Swapping side chains on a nanobody against a gamma-glutamylcyclotransferase family protein

Our target is a gamma-glutamylcyclotransferase family protein from Gammaproteobacteria: MSDRVFVYGTLRRGEVNHHLMSGAEYCGEHVTLPRYRMIHLGAYPGVVEGGNTAIVGEIYRVNGQQFTQLDRLEDYPRLYNRKLIPTPWGSAWIYTYRGVRNGRPVIPGGDWLGQQRPGPFSLY

Our starting nanobody, numbered sequentially like the target, is: QVQLQQSGGGLVQAGGSLRLSCAASGRTSSVHDVGWFRQAPGKEREFVGGIYVKSGDTTYADSVRGRFTISRDDAKATVYLQMNSLKPEDTAVYYCATVVVYYRRGVLEVITIWGQGTQVTVSS

Folding the sequences together gives this model.
Amino acid sequence: MSDRVFVYGTLRRGEVNHHLMSGAEYCGEHVTLPRYRMIHLGAYPGVVEGGNTAIVGEIYRVNGQQFTQLDRLEDYPRLYNRKLIPTPWGSAWIYTYRGVRNGRPVIPGGDWLGQQRPGPFSLY
Amino acid sequence: QVQLQQSGGGLVQAGGSLRLSCAASGRTSSVHDVGWFRQAPGKEREFVGGIYVKSGDTTYADSVRGRFTISRDDAKATVYLQMNSLKPEDTAVYYCATVVVYYRRGVLEVITIWGQGTQVTVSS
Repeated sequence: MSDRVFVYGTLRRGEVNHHLMSGAEYCGEHVTLPRYRMIHLGAYPGVVEGGNTAIVGEIYRVNGQQFTQLDRLEDYPRLYNRKLIPTPWGSAWIYTYRGVRNGRPVIPGGDWLGQQRPGPFSLY
Repeated sequence: QVQLQQSGGGLVQAGGSLRLSCAASGRTSSVHDVGWFRQAPGKEREFVGGIYVKSGDTTYADSVRGRFTISRDDAKATVYLQMNSLKPEDTAVYYCATVVVYYRRGVLEVITIWGQGTQVTVSS
């Protein structure tokens, strides 16, 4: 199976859990087809099937030990499931959220890092 | 700057075939991946299948796997949805969509472009 992962949340560069990607090969940025919805879960996002949102993320090649750590972080398969998606570098795993999503805010741009923070920002 | 023009569709008997087209115009070099979606009356829009233009990889929803095929003609900037063994439950408005990604002053911008939709009606 593929050893690539598509990360869209706290594992991304500059995010709180990015240290878990230490030593993994960075392949590049990727944007999915608009077949998902991104939900704001407080400290992290979740991606669910259905909806019209393309998801912005990063592709990394991970080894087996790192993959096991990611499954633990995501509480796979209880809180998040995972499936393969095609990317320019080959198949990659995306974690899909399985928890309660009623009343959760939607992130309409599908980009966890693109969310606006309170106050002035450098984005135009 | 990218437009998607759909063609094809119409009325067909169960067991028949139709071919839908999705032609891109404008800045077609910005079109990387194309997805097909459908929406039946009273239901949410659902993913049907997609093609990743660089790799040629395709993916399909379970409900259409083995019956629908996505192909492309890069010279015409056109993606096709060949629908075989059609069933009444395939009746829906079909949409193609693509995601355009560009950077402006280091900011990633993602825009989803939808085709105008085409009706497919499968009678028994």

Every structure and binding outcome here is a computed prediction, and nothing has been measured in an assay.

We begin with G35→I/D57→A. The binder's G35, in CDR1, grazes target L33, and its D57, in CDR2, grazes target P86. These swaps presumably make the binder far inferior to the running best, our starting design. The variant cannot be placed reliably on the target, so we have no contacts to read. Isoleucine may be too bulky for a glycine's place, but either swap could be responsible.

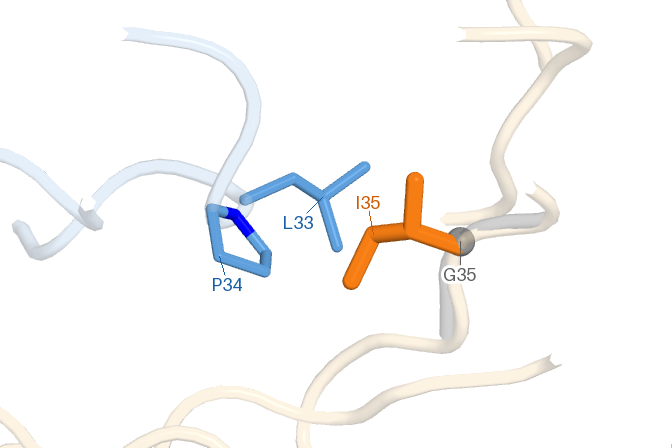
G35→I near target L33 and P34, overlaid on the earlier pose, with the old side chain gray, the new one orange and target residues blue. Throughout, dashed lines are the polar contacts of just the one model drawn; the discussion ignores those that don't recur across predictions.

Next comes D33→S/T112→A. The binder's D33 rests against target L33, and T112, in CDR3, against target P34. Modeling suggests that the binder loses affinity. The pose moves, serine only skims target T32, L33 and P34, and alanine loses touch. Binder H32 gains contact with target V31, and binder Y52 a hydrogen bond to the backbone of target L33, but these apparently cannot make up for the lost packing.

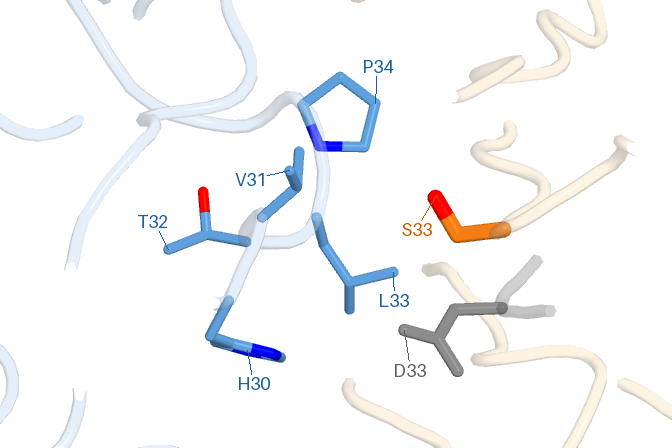
D33→S beside target residues H30 through P34.

Now take R105→A/V110→I, both in CDR3. R105 has no lasting contact with the target, while V110 lies against target V31. According to the prediction, this variant binds worse than the running best. Alanine makes no contact either, and isoleucine reaches target V56 as well as V31. The contacts don't explain the loss, and we learn that touching more of the target need not help.

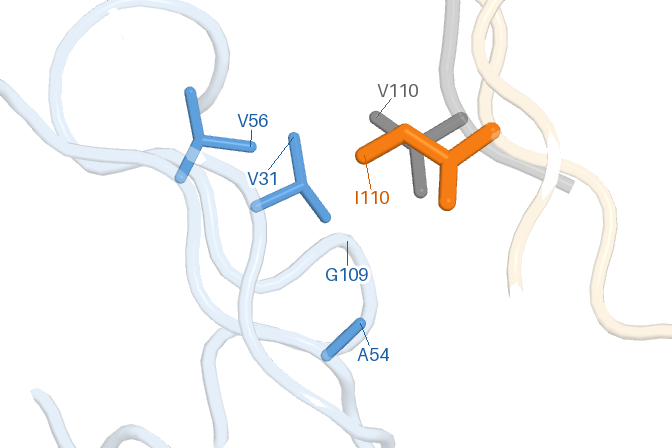
V110→I with target V31, A54 and V56.

In V99→A/Y103→H we stay in CDR3. V99 nestles against target P34 and A54, and Y103 hydrogen-bonds to target E29. The variant looks like a much worse binder than the running best, and the model finds no trustworthy pose. Alanine offers less hydrophobic surface and histidine has a shorter reach than tyrosine, so two anchors may be weakened at once.

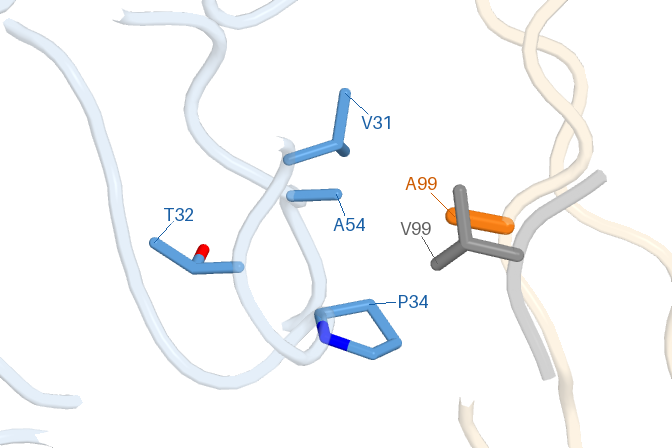
V99→A with target V31, T32, P34 and A54.

The candidate H32→Y/E109→Q changes a CDR1 residue and a CDR3 residue, neither in sustained contact with the target. Computed against the running best, the outcome is positive for binding, and we carry both swaps forward. The new residues stay out of contact too, so the interface offers no explanation. Removing a negative charge or altering loop shape might matter, but that is conjecture.

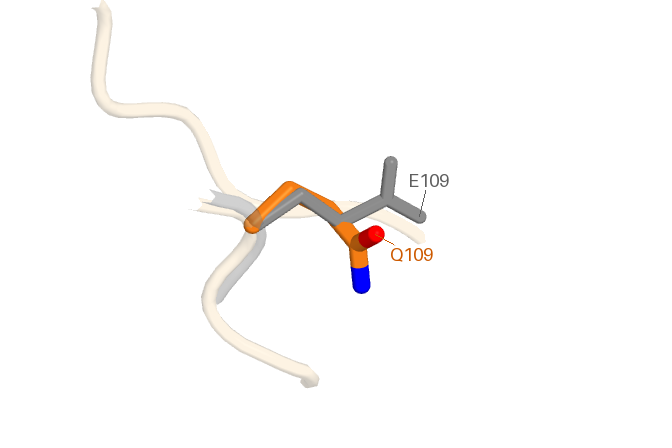
E109→Q, with no target residue near enough to draw.

Consider Y52→W/V107→I/I111→T. The binder's Y52, in CDR2, leans on target L33 and P86, while the two CDR3 residues have no regular partner. With these swaps, predicted binding weakens sharply. Tryptophan meets target P88 instead, and the other two remain unengaged. Binder R45 and W114 lose target N52, and binder D57 loses target P86. The larger ring may fit poorly, disturbing contacts some distance away.

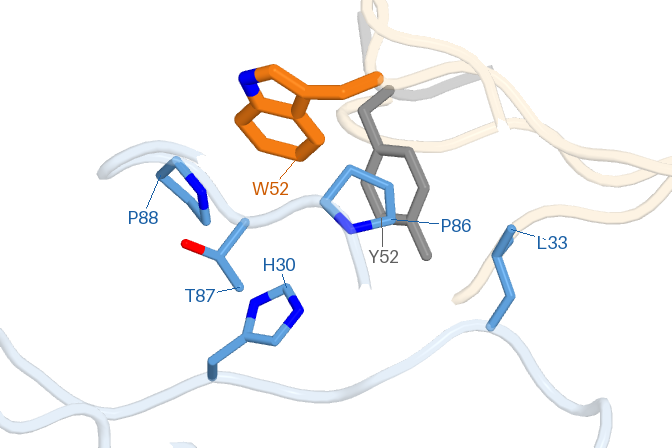
Y52→W with target L33, P86, T87 and P88.

We meet that tryptophan again in Y52→W/Y102→W. Y52 still touches target L33 and P86, and Y102, in CDR3, holds no contact. The pair presumably leaves the binder inferior to the running best. W52 lies against target P86 and P88, W102 finds no partner, and binder W114 gains target P34. Both W52 candidates lose position 52's contact with target L33 and D57's with target P86, which suggests that tyrosine fits better here.

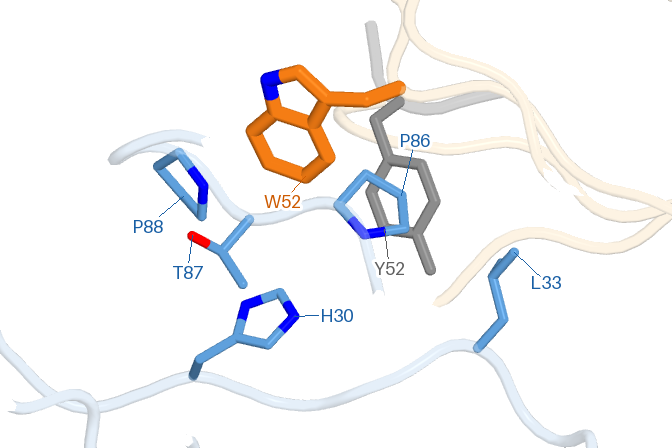
Y52→W, from the Y52→W/Y102→W candidate, with target L33, P86, T87 and P88.

Then we have D33→A/V53→L/V107→I, one swap in each CDR. The binder's D33 sits against target L33, and neither valine engages the target. Modeling suggests that the binder gains affinity, so this becomes the running best. Alanine only brushes target L33, and the other two still make no contact. The pose shifts, though, and binder Y32 now hydrogen-bonds to target H30 and lies against H30 and V31. In exchange, binder E44 loses a salt bridge to target R37, binder R45 loses target N52, and binder L108 loosens from target V56.

Taking a charge away from a leucine may help. Yet serine at 33 belonged to a losing candidate, so the gain may depend on alanine itself or on the accompanying swaps.

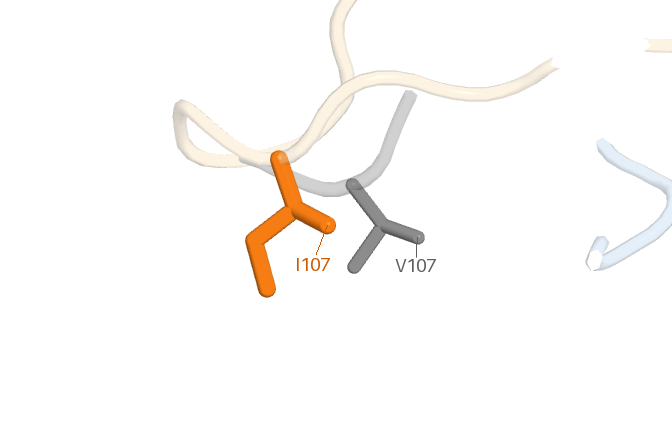
V107→I, with no target residue within drawing range.

Turn to T59→I/L108→I. The binder's T59, in CDR2, just reaches target L33, and L108, in CDR3, skims target E29 and V56. According to the prediction, the variant binds better than the running best, and we keep both swaps. The pose adjusts, with I59 settling against target L33 and P86, and I108 against target E29 and V56. Trading threonine's hydroxyl for hydrocarbon plausibly suits a leucine and a proline, while isoleucine's earlier branch may fit better at 108.

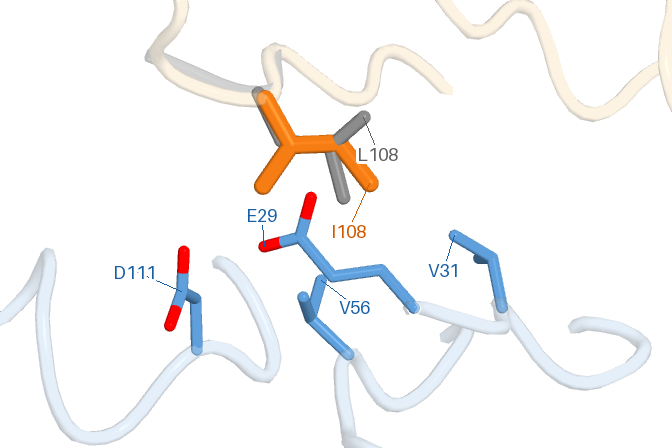
L108→I with target E29, V31, V56 and D111.

The candidate I59→T/Y102→L/V110→P revisits position 59. I59 spans target L33 and P86, Y102 is out of contact, and V110 covers target V31 and V56. This looks like a worse binder than the running best in the model. Threonine keeps only P86, leucine touches nothing consistently, and proline retains both valines. Binder Y103 also loses its hydrogen bond to target E29, perhaps because proline constrains the loop. Either lost contact could contribute.

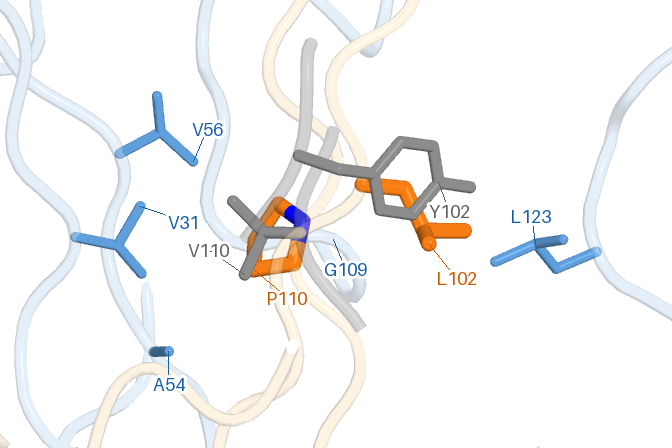
V110→P and Y102→L with target V31, A54, V56 and L123.

Now for G50→T/I59→G/Y103→L. The binder's G50, in CDR2, grazes target L33, I59 lies on target L33 and P86, and Y103 bonds to target E29. The computed outcome is strongly negative for binding. Threonine does meet L33, but G59 and L103 lose their partners. As the pose moves, binder V99 gains target L33, while binder Y52 leaves target T32 and L33 for T87 and the backbone of P86. Removing a hydrophobic contact and a hydrogen bond together probably costs too much.

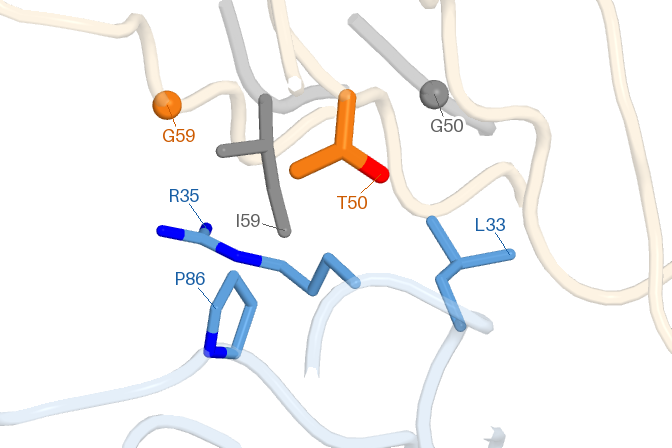
I59→G and G50→T with target L33, R35 and P86.

Y32→G/Y103→T replaces two binder tyrosines. Y32 hydrogen-bonds to target H30 and rests on H30 and V31, and Y103 bonds to target E29. With these swaps, modeled binding weakens. Neither replacement stays in touch, and binder Y52 loses target H30, T32 and its bond to the L33 backbone. The short residues likely cannot reach this strand, and neighboring contacts seem to suffer with them.

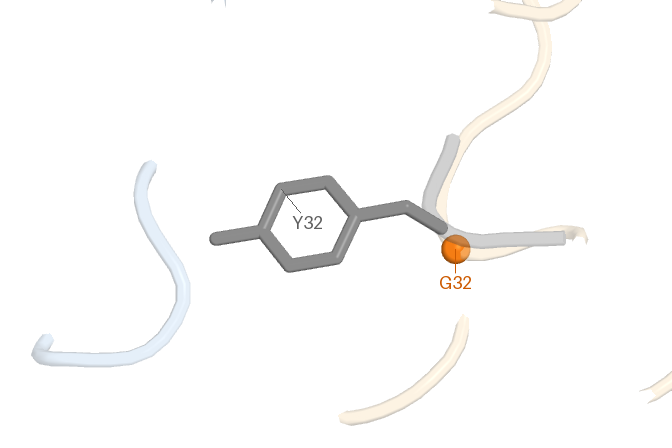
Y32→G, with the old binder overlaid on the new pose and no target residue close enough to show.

In Y32→D/A33→F we change adjacent CDR1 residues. Y32 engages target H30 and V31, and A33 lightly touches target L33. The swaps presumably make the binder far inferior to the running best, and no dependable pose emerges. Aspartate would bring a negative charge near target E29, and phenylalanine might crowd target L33, but without a pose both ideas are tentative.

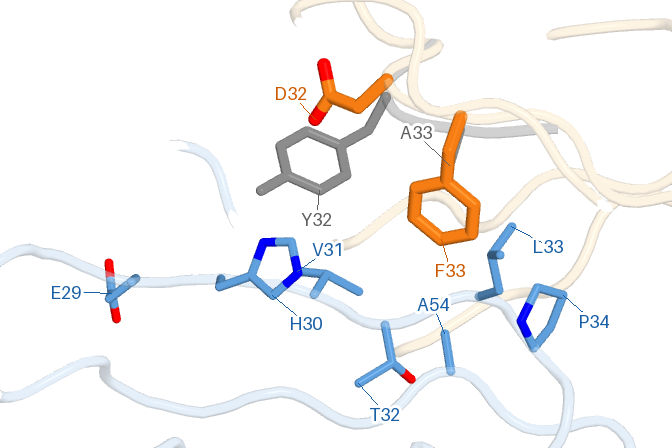
Y32→D and A33→F, overlaid on the earlier pose, beside target E29 through P34.

Next is Y32→W/D57→Y/V101→Y. The binder's Y32 bonds to target H30 and touches V31, D57 sits against target P86, and V101, in CDR3, against target V31. Modeling suggests a large loss of affinity. Tryptophan contacts target H30, V31 and T32 without the hydrogen bond. Both new tyrosines keep the old partners, but binder I59 loses target L33. The added bulk may keep the surfaces from seating closely.

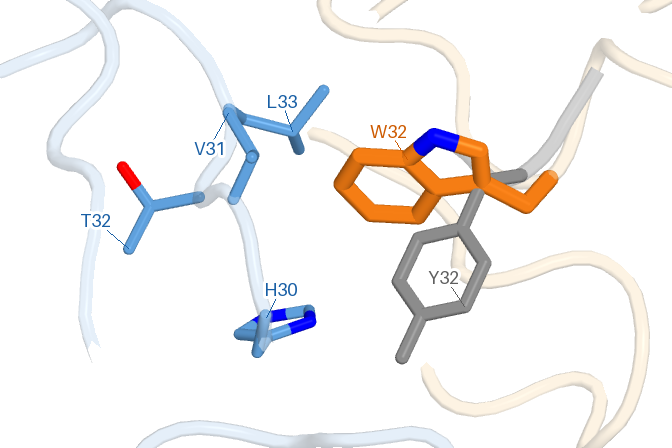
Y32→W with target H30, V31, T32 and L33, the old binder overlaid on the new pose.

Take V34→L/K54→R/I108→P. The binder's V34, in CDR1, brushes target L33, K54, in CDR2, has no stable partner, and I108 fits against target E29 and V56. According to the prediction, this variant binds worse than the running best. Little changes at 34 or 54, and binder A33 draws closer to target L33. Proline only grazes target E29, V56 and D111, so looser packing there is a plausible cause.

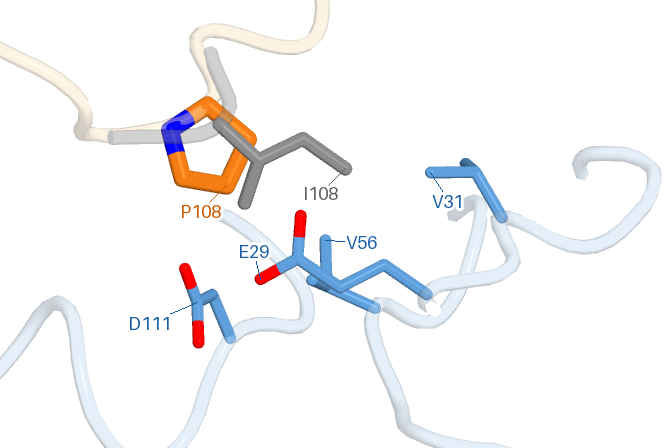
I108→P with target E29, V31, V56 and D111.

The candidate D57→S/I108→L changes the binder's D57, which touches target P86, and I108, which touches target E29 and V56. It looks like a much worse binder than the running best in the model. Serine loses contact, and leucine just skims V56. Binder Y52 gains a hydrogen bond to target H30 but lets go of P86. This fits a preference for isoleucine at 108, although the weaker hold on P86 could matter as much.

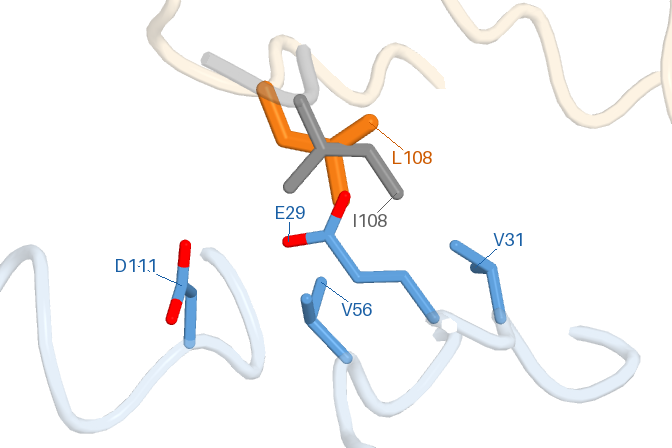
I108→L with target E29, V31, V56 and D111.

Consider Y52→D/D57→F/Y103→F. The binder's Y52 contacts target H30, T32, L33 and P86 and bonds to the L33 backbone, D57 touches target P86, and Y103 bonds to target E29. The computed outcome is negative for binding. The pose shifts, putting D52 against target P86, T87 and P88, and F57 against target P86, G90 and S91. Binder K54 and S55 also join that loop. F103, lacking a hydroxyl, only brushes E29, and binder Y32 trades its H30 and V31 contacts for a bond to the V31 backbone. The new loop contacts apparently cannot replace the old hold around H30.

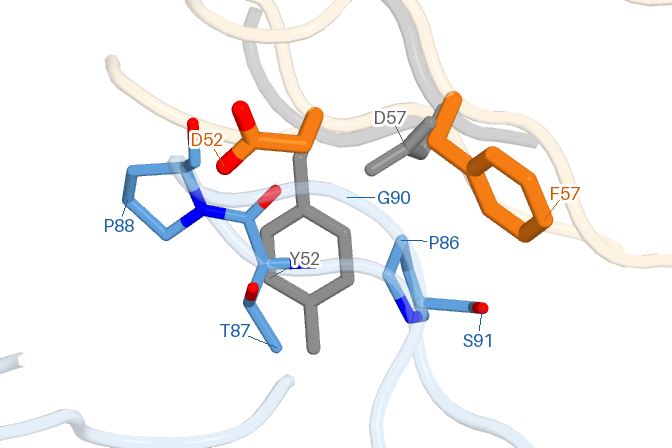
Y52→D and D57→F with target P86, T87, P88, G90 and S91, the old binder overlaid on the new pose.

Our best design overall therefore carries H32→Y/D33→A/V53→L/T59→I/V107→I/L108→I/E109→Q. It has a confidently modeled interface and is predicted to bind far better than the start.

Its sequence is: QVQLQQSGGGLVQAGGSLRLSCAASGRTSSVYAVGWFRQAPGKEREFVGGIYLKSGDTIYADSVRGRFTISRDDAKATVYLQMNSLKPEDTAVYYCATVVVYYRRGIIQVITIWGQGTQVTVSS

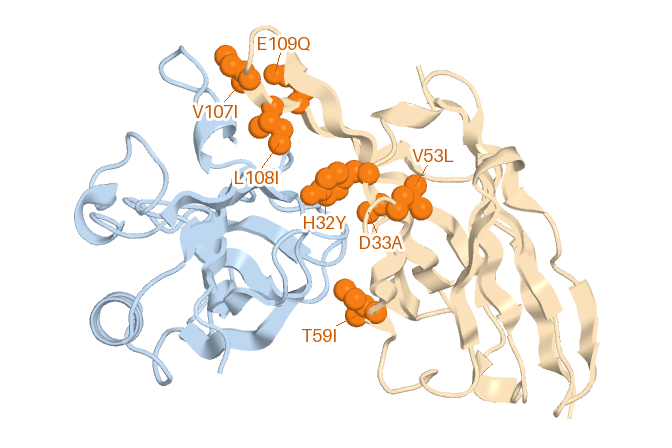
The whole final complex, with the target pale blue, the binder pale orange and the changed side chains as orange spheres.

So what does this target want? Swaps always come in groups here, so each positional preference is an inference. The predictions favor moderately sized, branched hydrophobic side chains on its nonpolar patches: binder I59 on target L33 and P86, and binder V99, V101, I108 and V110 across target V31, P34, A54 and V56. They also favor tyrosines at binder positions 32, 52 and 103, which hydrogen-bond to target H30, the L33 backbone and E29, respectively.

Around these, the favored design keeps binder D57 against target P86, T112 against target P34 and a small alanine at 33. Its framework residues F37 and F47 cover target L33, P34 and R35, and W114 meets target N52, though none of the three is ever varied.

The predictions argue against replacing those tyrosines, even with other aromatics, against changing D57, and against shrinking the hydrophobic contacts. They also disfavor candidates with added bulk at binder positions 33, 35, 50 or 101, or proline at 108 or 110. What they favor is a close fit along target E29 through P34, with P86 held alongside.